Mutating an antibody Fv against a Streptomyces AbiEii toxin

Target sequence: MNLTDLHRRLLADVLTVGGPYPLVLTGGYAVQAHGLVDRLSQDLDVATENPERMENIAATVRTGLVLSLEDVVGTKVRALADRGLARDLIDVRAAADRWSHAELETLGRRHARDTFDLDDLQARLTSIDWIDDAEFAAYGLDEESTAELRRWAQSWADDITERLHELEVDDDI

Starting antibody, VH and VL: VH: EVQLVESGGGLVQPGGSLRLSCAASGFTSDDDHMHWVRQAPGKGLEWVASIIPKYGSTYYADSVKGRFTISADTSKNTAYLQMNSLRAEDTAVYYCARTDWDLGVALAYWGQGTLVTVSS VL: DIQMTQSPSSLSASVGDRVTITCRASQSIYVLLAWYQQKPGKAPKLLIYSVSRLQSGVPSRFSGSRSGTDFTLTISSLQPEDFATYYCQQSKNKLLTFGQGTKVEIK

Predicted structure:
């Protein structure tokens, strides 16, 4: 694999890892991905004659791209718990196709310093009933997409309730 | 600092009309809802109506639907309750209240109340 | 409509007593429940939001908890200024409903 081929593969990996998500979600990812590719470019002079080293570099970059996307998603989950605005709900919903409720919570907790409280997250998810349909329409959501978003938020809130109930039963020991 | 001041209460005959005003000050966001909550003498609290000033969206309790109209003038930071076809059971202190998004959408701010008496 | 059933309707207690007031929602409201205190001739005052979060300036002797659709306000050591009427209120949807109120009187 020559230098041009490695560059094309790295660009393809950036698009593949980040491509399923809205441009707003991927903005911070794009900055981090660019920094990772720049560091890699410094290593390419050493690895250009060794195909095995080129493959190791490519694998390291892909791992770093995934970690960068997870950091962005965690930031969005934290924003949902802290603010609970229409944009926050839309952004996290876009990630929910890849990460489960528990995985999203883990990513959000990883970004938090002292407090990521599931009660706060649940309150924001259930407060969606107070957000007018016009707020979601301003982001391009039609009636069906808005209704799906409301069902998604309620489903997550219900899952949180079930898991908190299981913890209460276990405390009887 | 948010302040809410109600006005327009008074004595009115059954079938009459009255308009209440709620002037808000210290307002930093137009995303919060404005509410009217009433309390009949010796009774509990009853929600009456709500408005989202930014969008003009309105909501009413069944007991007042069709008779009361909530509205807002965002240039004056004022909400209104137009009460028509008043009945004796509408006699109450009427409070203006405002939600706080960061406080679980609870009614964090209340005015002092204005008395409406419907009596022949 | 989400109905809030509050109990008891009144209670008598002495300064220093532990007081418990309960509220039951007719359906799930998750954590969107608030408690208010009202003294005669005054507007209601927010005490607790989101089940257990104390409003600024509210003493730590007030606490709230949830079990399913059952909600509890507790005053751990009743003080003279706590004699008032207390209301729960759901804010799960925009059709707000209050409990009937609990009057706490001096014994």
């Amino acid at each position: 694999m020559n230098l041009t081929d490695l560059h094309r593969r790295l660009l393809a990996d950036v698009l593949t890892v980040g491509g399923p998500y809205p441009l707003v979600l991927t903005g911070g990812y794009a900055v981090q991905a660019h920094g990772l590719v720049d560091r890699l470019s410094q290593d390419l002079d050493v690895a250009t004659e060794n195909p095995e080293r080129m493959e190791n570099i490519a694998a390291t970059v892909r791992t770093g791209l995934v970690l960068s996307l997870e950091d962005v998603v965690g930031t969005k989950v934290r924003a949902l718990a802290d603010r609970g605005l229409a944009r926050d709900l839309i952004d996290v919903r876009a990630a929910a196709d890849r990460w489960s409720h528990a995985e999203l919570e883990t990513l959000g907790r990883r970004h938090a310093r002292d407090t990521f409280d599931l009660d706060d997250l649940q309150a924001r998810l259930t407060s969606i009933d107070w957000i007018d349909d016009a707020e979601f329409a301003a982001y391009g959501l039609d009636e069906e997409s808005t209704a799906e978003l409301r069902r998604w938020a309620q489903s997550w809130a219900d899952d949180i309730t079930e898991r908190l109930h299981e913890l209460e039963v276990d405390d009887d020991i | 600092e948010v302040q809410l001041v109600e006005s327009g209460g008074g004595l009115v005959q059954p079938g009459g009309s009255l308009r209440l005003s709620c002037a808000a000050s210290g307002f930093t966001s137009d995303d919060d809802h404005m509410h009217w909550v009433r309390q009949a003498p010796g009774k509990g609290l009853e929600w009456v109506a709500s408005i989202i000033p930014k969008y003009g969206s309105t909501y009413y309790a069944d007991s007042v639907k069709g008779r009361f109209t909530i509205s807002a003038d965002t240039s004056k930071n004022t909400a209104y309750l137009q009460m028509n076809s008043l009945r004796a059971e509408d006699t109450a202190v009427y409070y203006c209240a405002r939600t706080d998004w960061d406080l679980g959408v609870a009614l964090a701010y209340w005015g002092q109340g204005t008395l409406v008496t419907v009596s022949s | 409509d989400i109905q809030m059933t509050q109990s008891p309707s009144s209670l008598s207690a002495s300064v220093g007593d532990r007081v418990t007031i309960t509220c039951r929602a007719s359906q799930s409201i998750y954590v969107l429940l608030a408690w208010y205190q009202q003294k005669p001739g005054k507007a209601p005052k927010l005490l607790i939001y989101s089940v257990s979060r104390l409003q600024s300036g509210v003493p730590s002797r007030f606490s709230g908890s949830r079990s399913g659709t059952d909600f509890t306000l507790t005053i751990s050591s009743l003080q003279p200024e706590d004699f008032a009427t207390y209301y729960c209120q759901q804010s799960k949807n925009k059709l707000l409903t209050f409990g009937q109120g609990t009057k706490v009187e001096i014994k």

The target was the nucleotidyl transferase AbiEii toxin of a Streptomyces type IV toxin-antitoxin system, possibly a single domain of it. The site was largely helical and rich in acidic residues. It centered on the stretch from Asp117 to Ala138, which includes Trp130 and the loop residues Ile131 and Asp132, and it extended to Arg83 through Leu85 and to the helix bearing Gln154 and Asp158. In the starting model, side chains from both antibody chains gathered around Trp130, CDR-H2 faced Asp132, and VL Arg53 and VL Lys92 paired with target aspartates.

Every structure and every binding outcome here was computed, and none was measured. Antibody residues carry the prefix VH or VL and are numbered sequentially along each chain, while residues without a prefix belong to the target. Each design was built on, and compared with, the best one so far, called the template.

With VH Y55I and VL S91F installed, the first design was predicted to be a far inferior binder. VH Tyr55, in CDR-H2, had rested against Asp132, Ala134 and Glu135, and VL Ser91, in CDR-L3, had touched Trp130 and hydrogen bonded to it through the backbone. The mutant could not be placed reliably on the target, so it offered no new contacts to read. A phenylalanine may have crowded Trp130, or a branched isoleucine may have been a poor substitute for a flat ring, but the two effects could not be separated. The starting antibody remained the template.

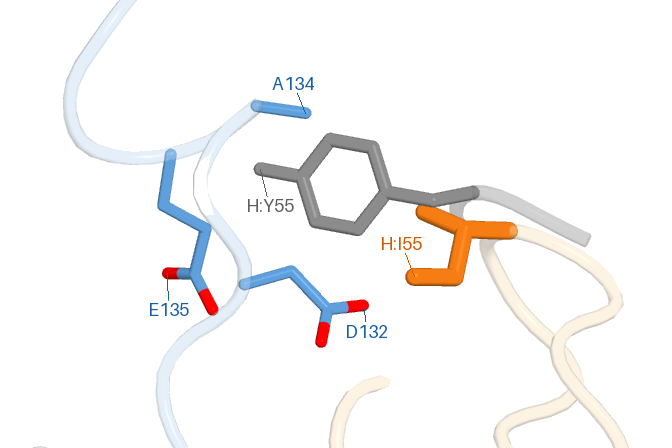
VH Y55I is shown with target Asp132, Ala134 and Glu135, with the old side chain in gray, the new one in orange and target residues in blue. In every panel, a dashed line is a polar contact in that particular model; the text follows the consensus of the predictions, so the two can differ.

The computed verdict on VH Y59M was that it was beneficial. VH Tyr59, in CDR-H2, had only grazed Asp132, and the methionine made no lasting contact with the target, so the contacts did not explain the gain. This design became the template.

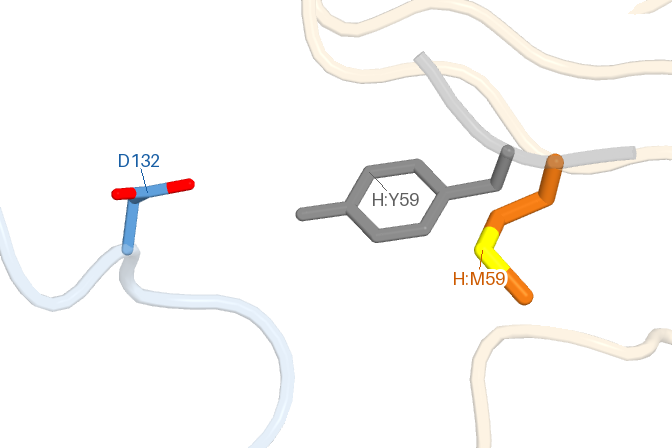
VH Y59M is shown with target Asp132.

The VH S57L variant was expected to bind the target far worse. VH Ser57, also in CDR-H2, had hydrogen bonded to Asp132, and with leucine there the model found no dependable binding arrangement. A bulky, nonpolar group beside a carboxylate can displace water while offering nothing in return, which may have been the trouble. Serine was kept.

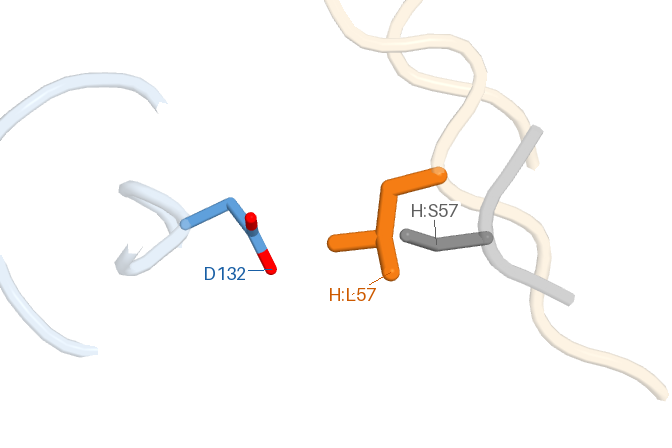
VH S57L is shown with target Asp132.

With VH I52N, the predicted affinity for the target rose sharply. In the template, VH Ile52 of CDR-H2 had no stable target contact, whereas the asparagine lay against Asp132 and hydrogen bonded to it. VL Lys94 also gained a salt bridge to Asp132, while VH Tyr55 lost a hydrogen bond to Glu135. An amide can donate to a carboxylate as isoleucine cannot, so the gain plausibly came from giving Asp132 polar partners on both chains. The mutation joined VH Y59M in the template.

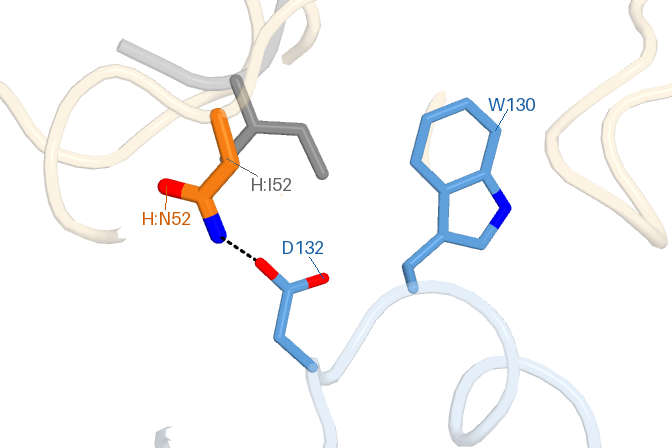
VH I52N is shown with target Trp130 and Asp132.

With VL N93S installed, the design was modelled as an equivalent binder. VL Asn93, in CDR-L3, had brushed Asp129 and Trp130, and the serine brushed only Trp130. Exchanging small polar residues at so marginal a contact apparently mattered little, and the template stood.

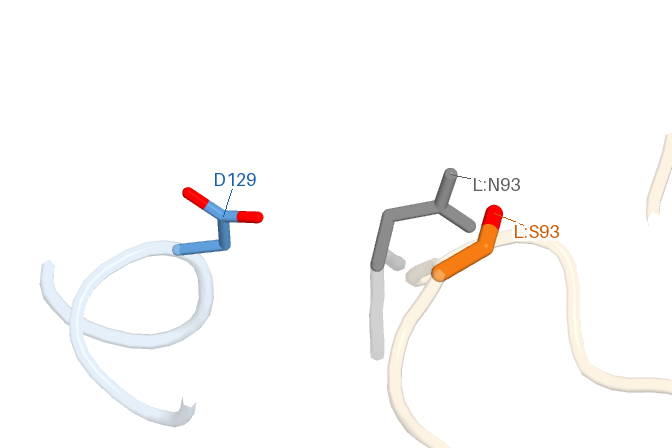
VL N93S is shown with target Asp129.

The VH D31K variant was computed to be inconsequential for binding. VH Asp31, in CDR-H1, had no persistent contact in the template. The lysine reached Leu85, and VL Leu32 picked up a contact with Ala123. Reversing the charge near an acidic surface might seem attractive, but this lysine formed no salt bridge, and it was not carried forward.

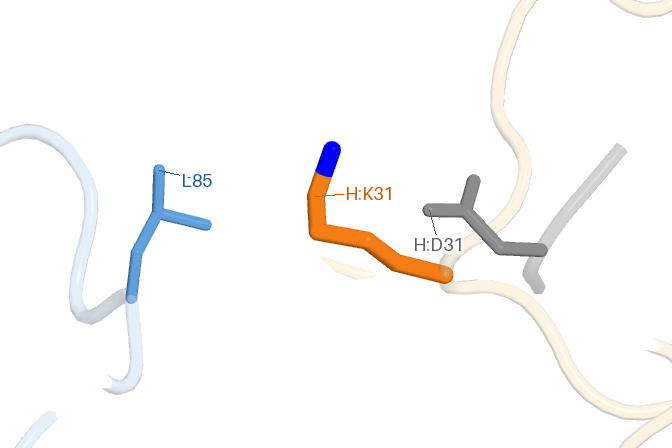
VH D31K is shown with target Leu85.

The VH S57N/V105P variant was predicted to bind about as well as the template. VH Asn57 stayed against Asp132 without the hydrogen bond that serine had made, and VH Pro105, in CDR-H3, touched Trp130 as valine had. VH Trp101 gained a hydrogen bond to the backbone of Gly84, and VH Asp102 traded its salt bridge with Arg124 for a backbone hydrogen bond. The two mutations could have offset each other. Still, the contrast with leucine suggested that polarity at VH position 57 mattered more than that particular hydrogen bond. Neither mutation was kept.

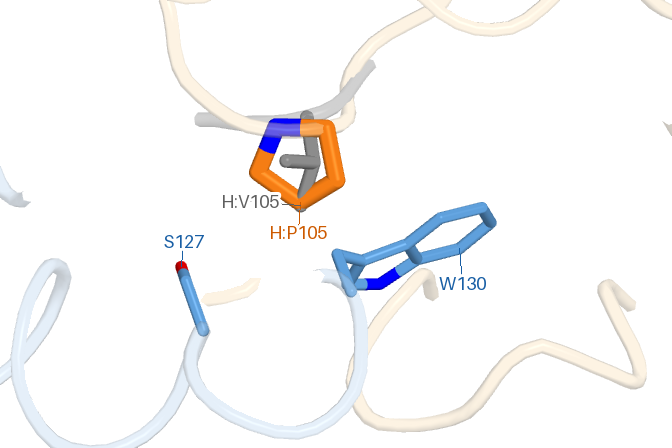
VH V105P is shown with target Ser127 and Trp130.

With VL K94R, the modelled affinity stayed about where it was. In CDR-L3, arginine did what lysine had done, lying against Trp130 and forming a salt bridge with Asp132. VH His33 gained a hydrogen bond to the Trp130 backbone, without evident benefit. Either long, positive side chain seemed to serve, and the template retained lysine.

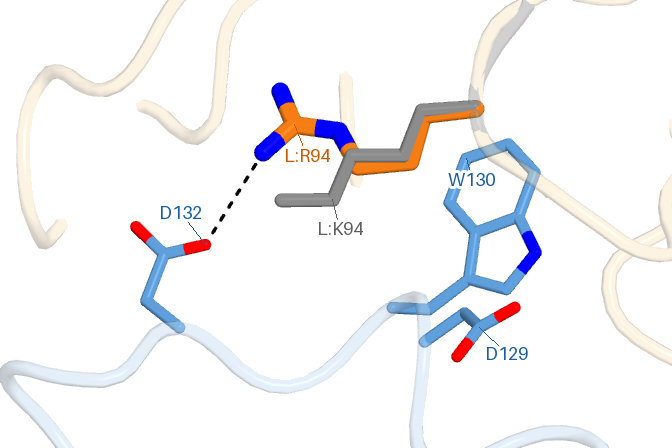
VL K94R is shown with target Asp129, Trp130 and Asp132.

With VH W101Q installed, the antibody was predicted to be a much poorer binder. VH Trp101, in CDR-H3, had nestled against Gly84, Ser127, Trp130 and Ile131 and hydrogen bonded to the backbone of Arg83. Glutamine preserved only the bond from its own backbone to Arg124, and the salt bridge between VH Asp102 and Arg124 disappeared too. The likely lesson was that this spot needed the broad indole ring, which combines a large packing surface with a hydrogen bond donor. Tryptophan stayed.

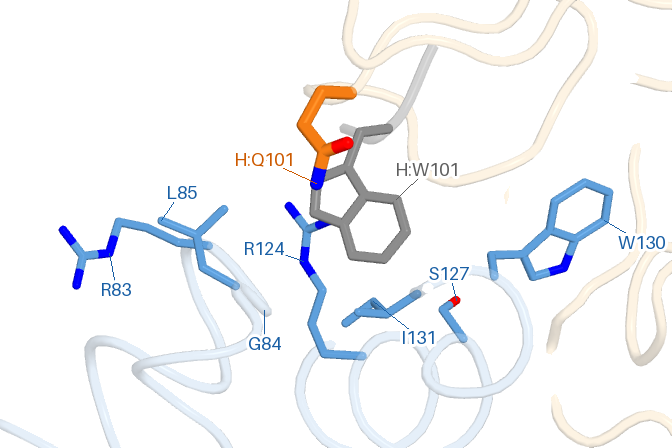
VH W101Q is shown with target Arg83, Gly84, Leu85, Arg124, Ser127, Trp130 and Ile131.

The VH G104F/V105Q variant was judged beneficial in the predictions. In CDR-H3, VH Gly104 had made no sustained contact, but phenylalanine settled onto Asp120, Ala123 and Arg124. VH Gln105 maintained the Trp130 contact of valine and added a hydrogen bond to Ser127. VL Val31 and VL Leu32 gained contacts with Asp119 and Ala123, respectively. In exchange, VH Asp102 lost its salt bridge to Arg124, and VL Tyr30 lost its contact with Ala157 and its hydrogen bond to Asp158. Covering more of the helix and pairing with a serine hydroxyl apparently outweighed these losses, although neither mutation could be credited alone. Both entered the template.

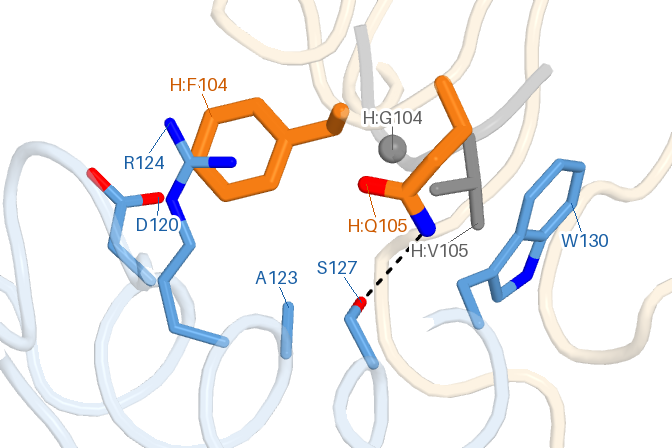
VH G104F/V105Q is shown with target Asp120, Ala123, Arg124, Ser127 and Trp130.

The VH F104Y variant was expected to bind about equally well. Tyrosine still lay on Ala123 and Arg124, but it gave up the Asp120 contact and its hydroxyl made no hydrogen bond to the target. The shared ring appeared to be what counted, and phenylalanine was retained.

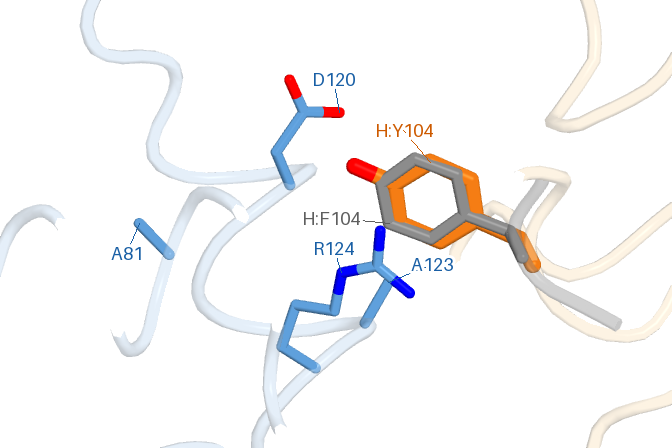
VH F104Y is shown with target Ala81, Asp120, Ala123 and Arg124.

With VH Y55H, the computed affinity was essentially unchanged. Histidine covered Asp132, Ala134 and Glu135 as tyrosine had, and it also hydrogen bonded to Glu135. VH Lys54 gained a salt bridge to that glutamate, but the negative VH Asp31 now lay close to it as well, so attraction and repulsion may have cancelled. The template kept tyrosine.

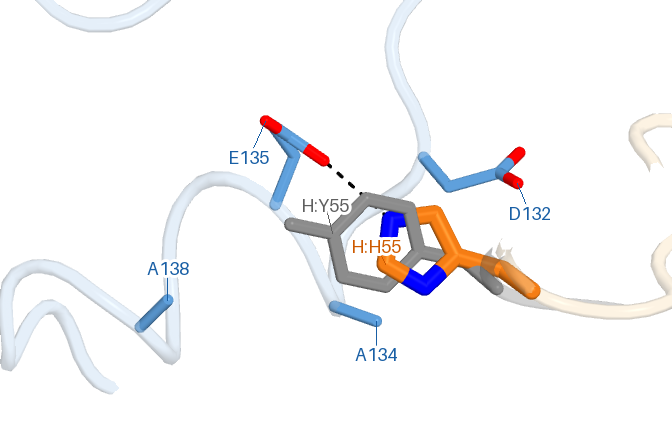
VH Y55H is shown with target Asp132, Ala134, Glu135 and Ala138.

With VH G56A installed, the design was predicted to be a comparable binder. Neither glycine nor alanine at this CDR-H2 position held a contact with the target. The loop seemed to tolerate the added methyl group without profiting from it, and the mutation was set aside.

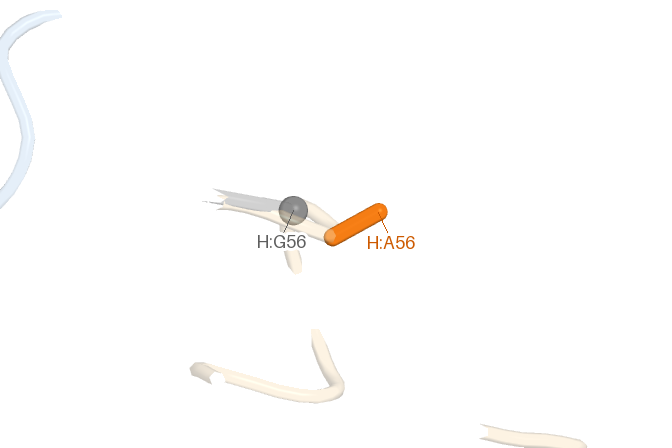
VH G56A is shown, with no target residue near enough to be drawn.

The predicted effect of VL V31F was detrimental. In CDR-L1, phenylalanine touched Asp119 just as valine had. VL Tyr30 recovered its hydrogen bond to Asp158, but the framework residue VL Arg66 lost its salt bridge to Asp119. The larger ring may have obstructed that charge pair while reaching no new partner itself. Valine stayed.

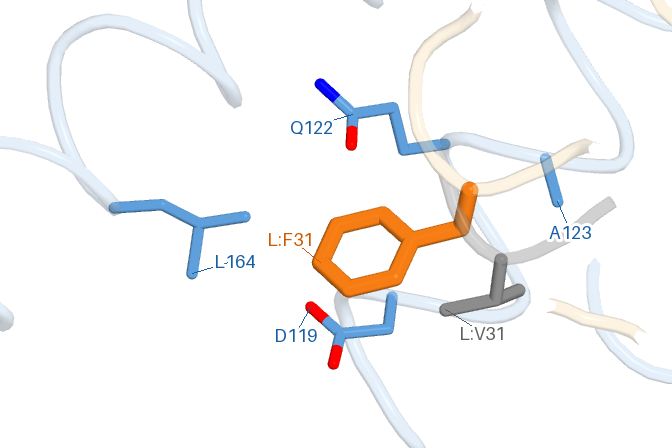
VL V31F is shown with target Asp119, Gln122, Ala123 and Leu164.

The best design overall therefore carried VH I52N/Y59M/G104F/V105Q with an unchanged VL. It was predicted to bind far better than the starting antibody, and its interface was modelled with confidence.

Final antibody, VH and VL: VH: EVQLVESGGGLVQPGGSLRLSCAASGFTSDDDHMHWVRQAPGKGLEWVASINPKYGSTMYADSVKGRFTISADTSKNTAYLQMNSLRAEDTAVYYCARTDWDLFQALAYWGQGTLVTVSS VL: DIQMTQSPSSLSASVGDRVTITCRASQSIYVLLAWYQQKPGKAPKLLIYSVSRLQSGVPSRFSGSRSGTDFTLTISSLQPEDFATYYCQQSKNKLLTFGQGTKVEIK

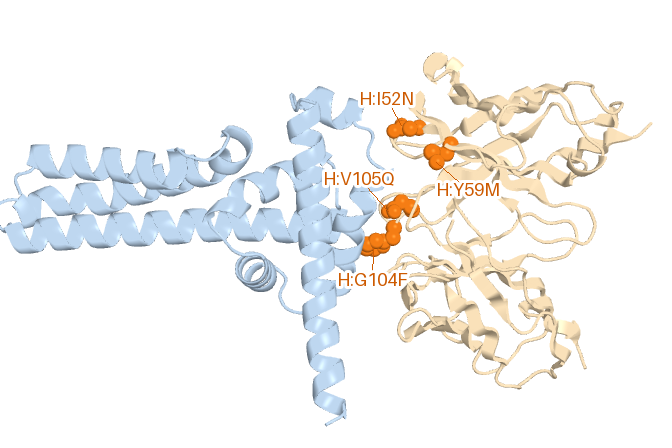
The whole final complex is shown with the target in pale blue, the antibody in pale orange and the side chains that differ from the start as orange spheres.

Taken together, the predictions favored an interface built around Trp130 and Asp132. Trp130 was enclosed by VH His33, His35, Thr99, Trp101 and Gln105 and by VL Ser91, Lys94 and Leu96, with a strong preference for tryptophan over glutamine at VH 101. Asp132 was best served by polar partners: asparagine at VH 52, a small polar residue at VH 57, and lysine or arginine at VL 94. Tyrosine or histidine suited VH 55, and methionine was preferred at VH 59 for no visible reason. Along the helix, the models favored an aromatic ring at VH 104 together with glutamine at VH 105, while VL Arg53, Arg66 and Lys92 answered Asp120, Asp119 and Asp129, respectively.

The predictions argued against bulky nonpolar residues beside the aspartates, as at VH 57 and VL 31, against removing the indole at VH 101, and against combining VH Y55I with VL S91F. Conservative swaps, and a positive charge without an acidic partner, brought no predicted gain.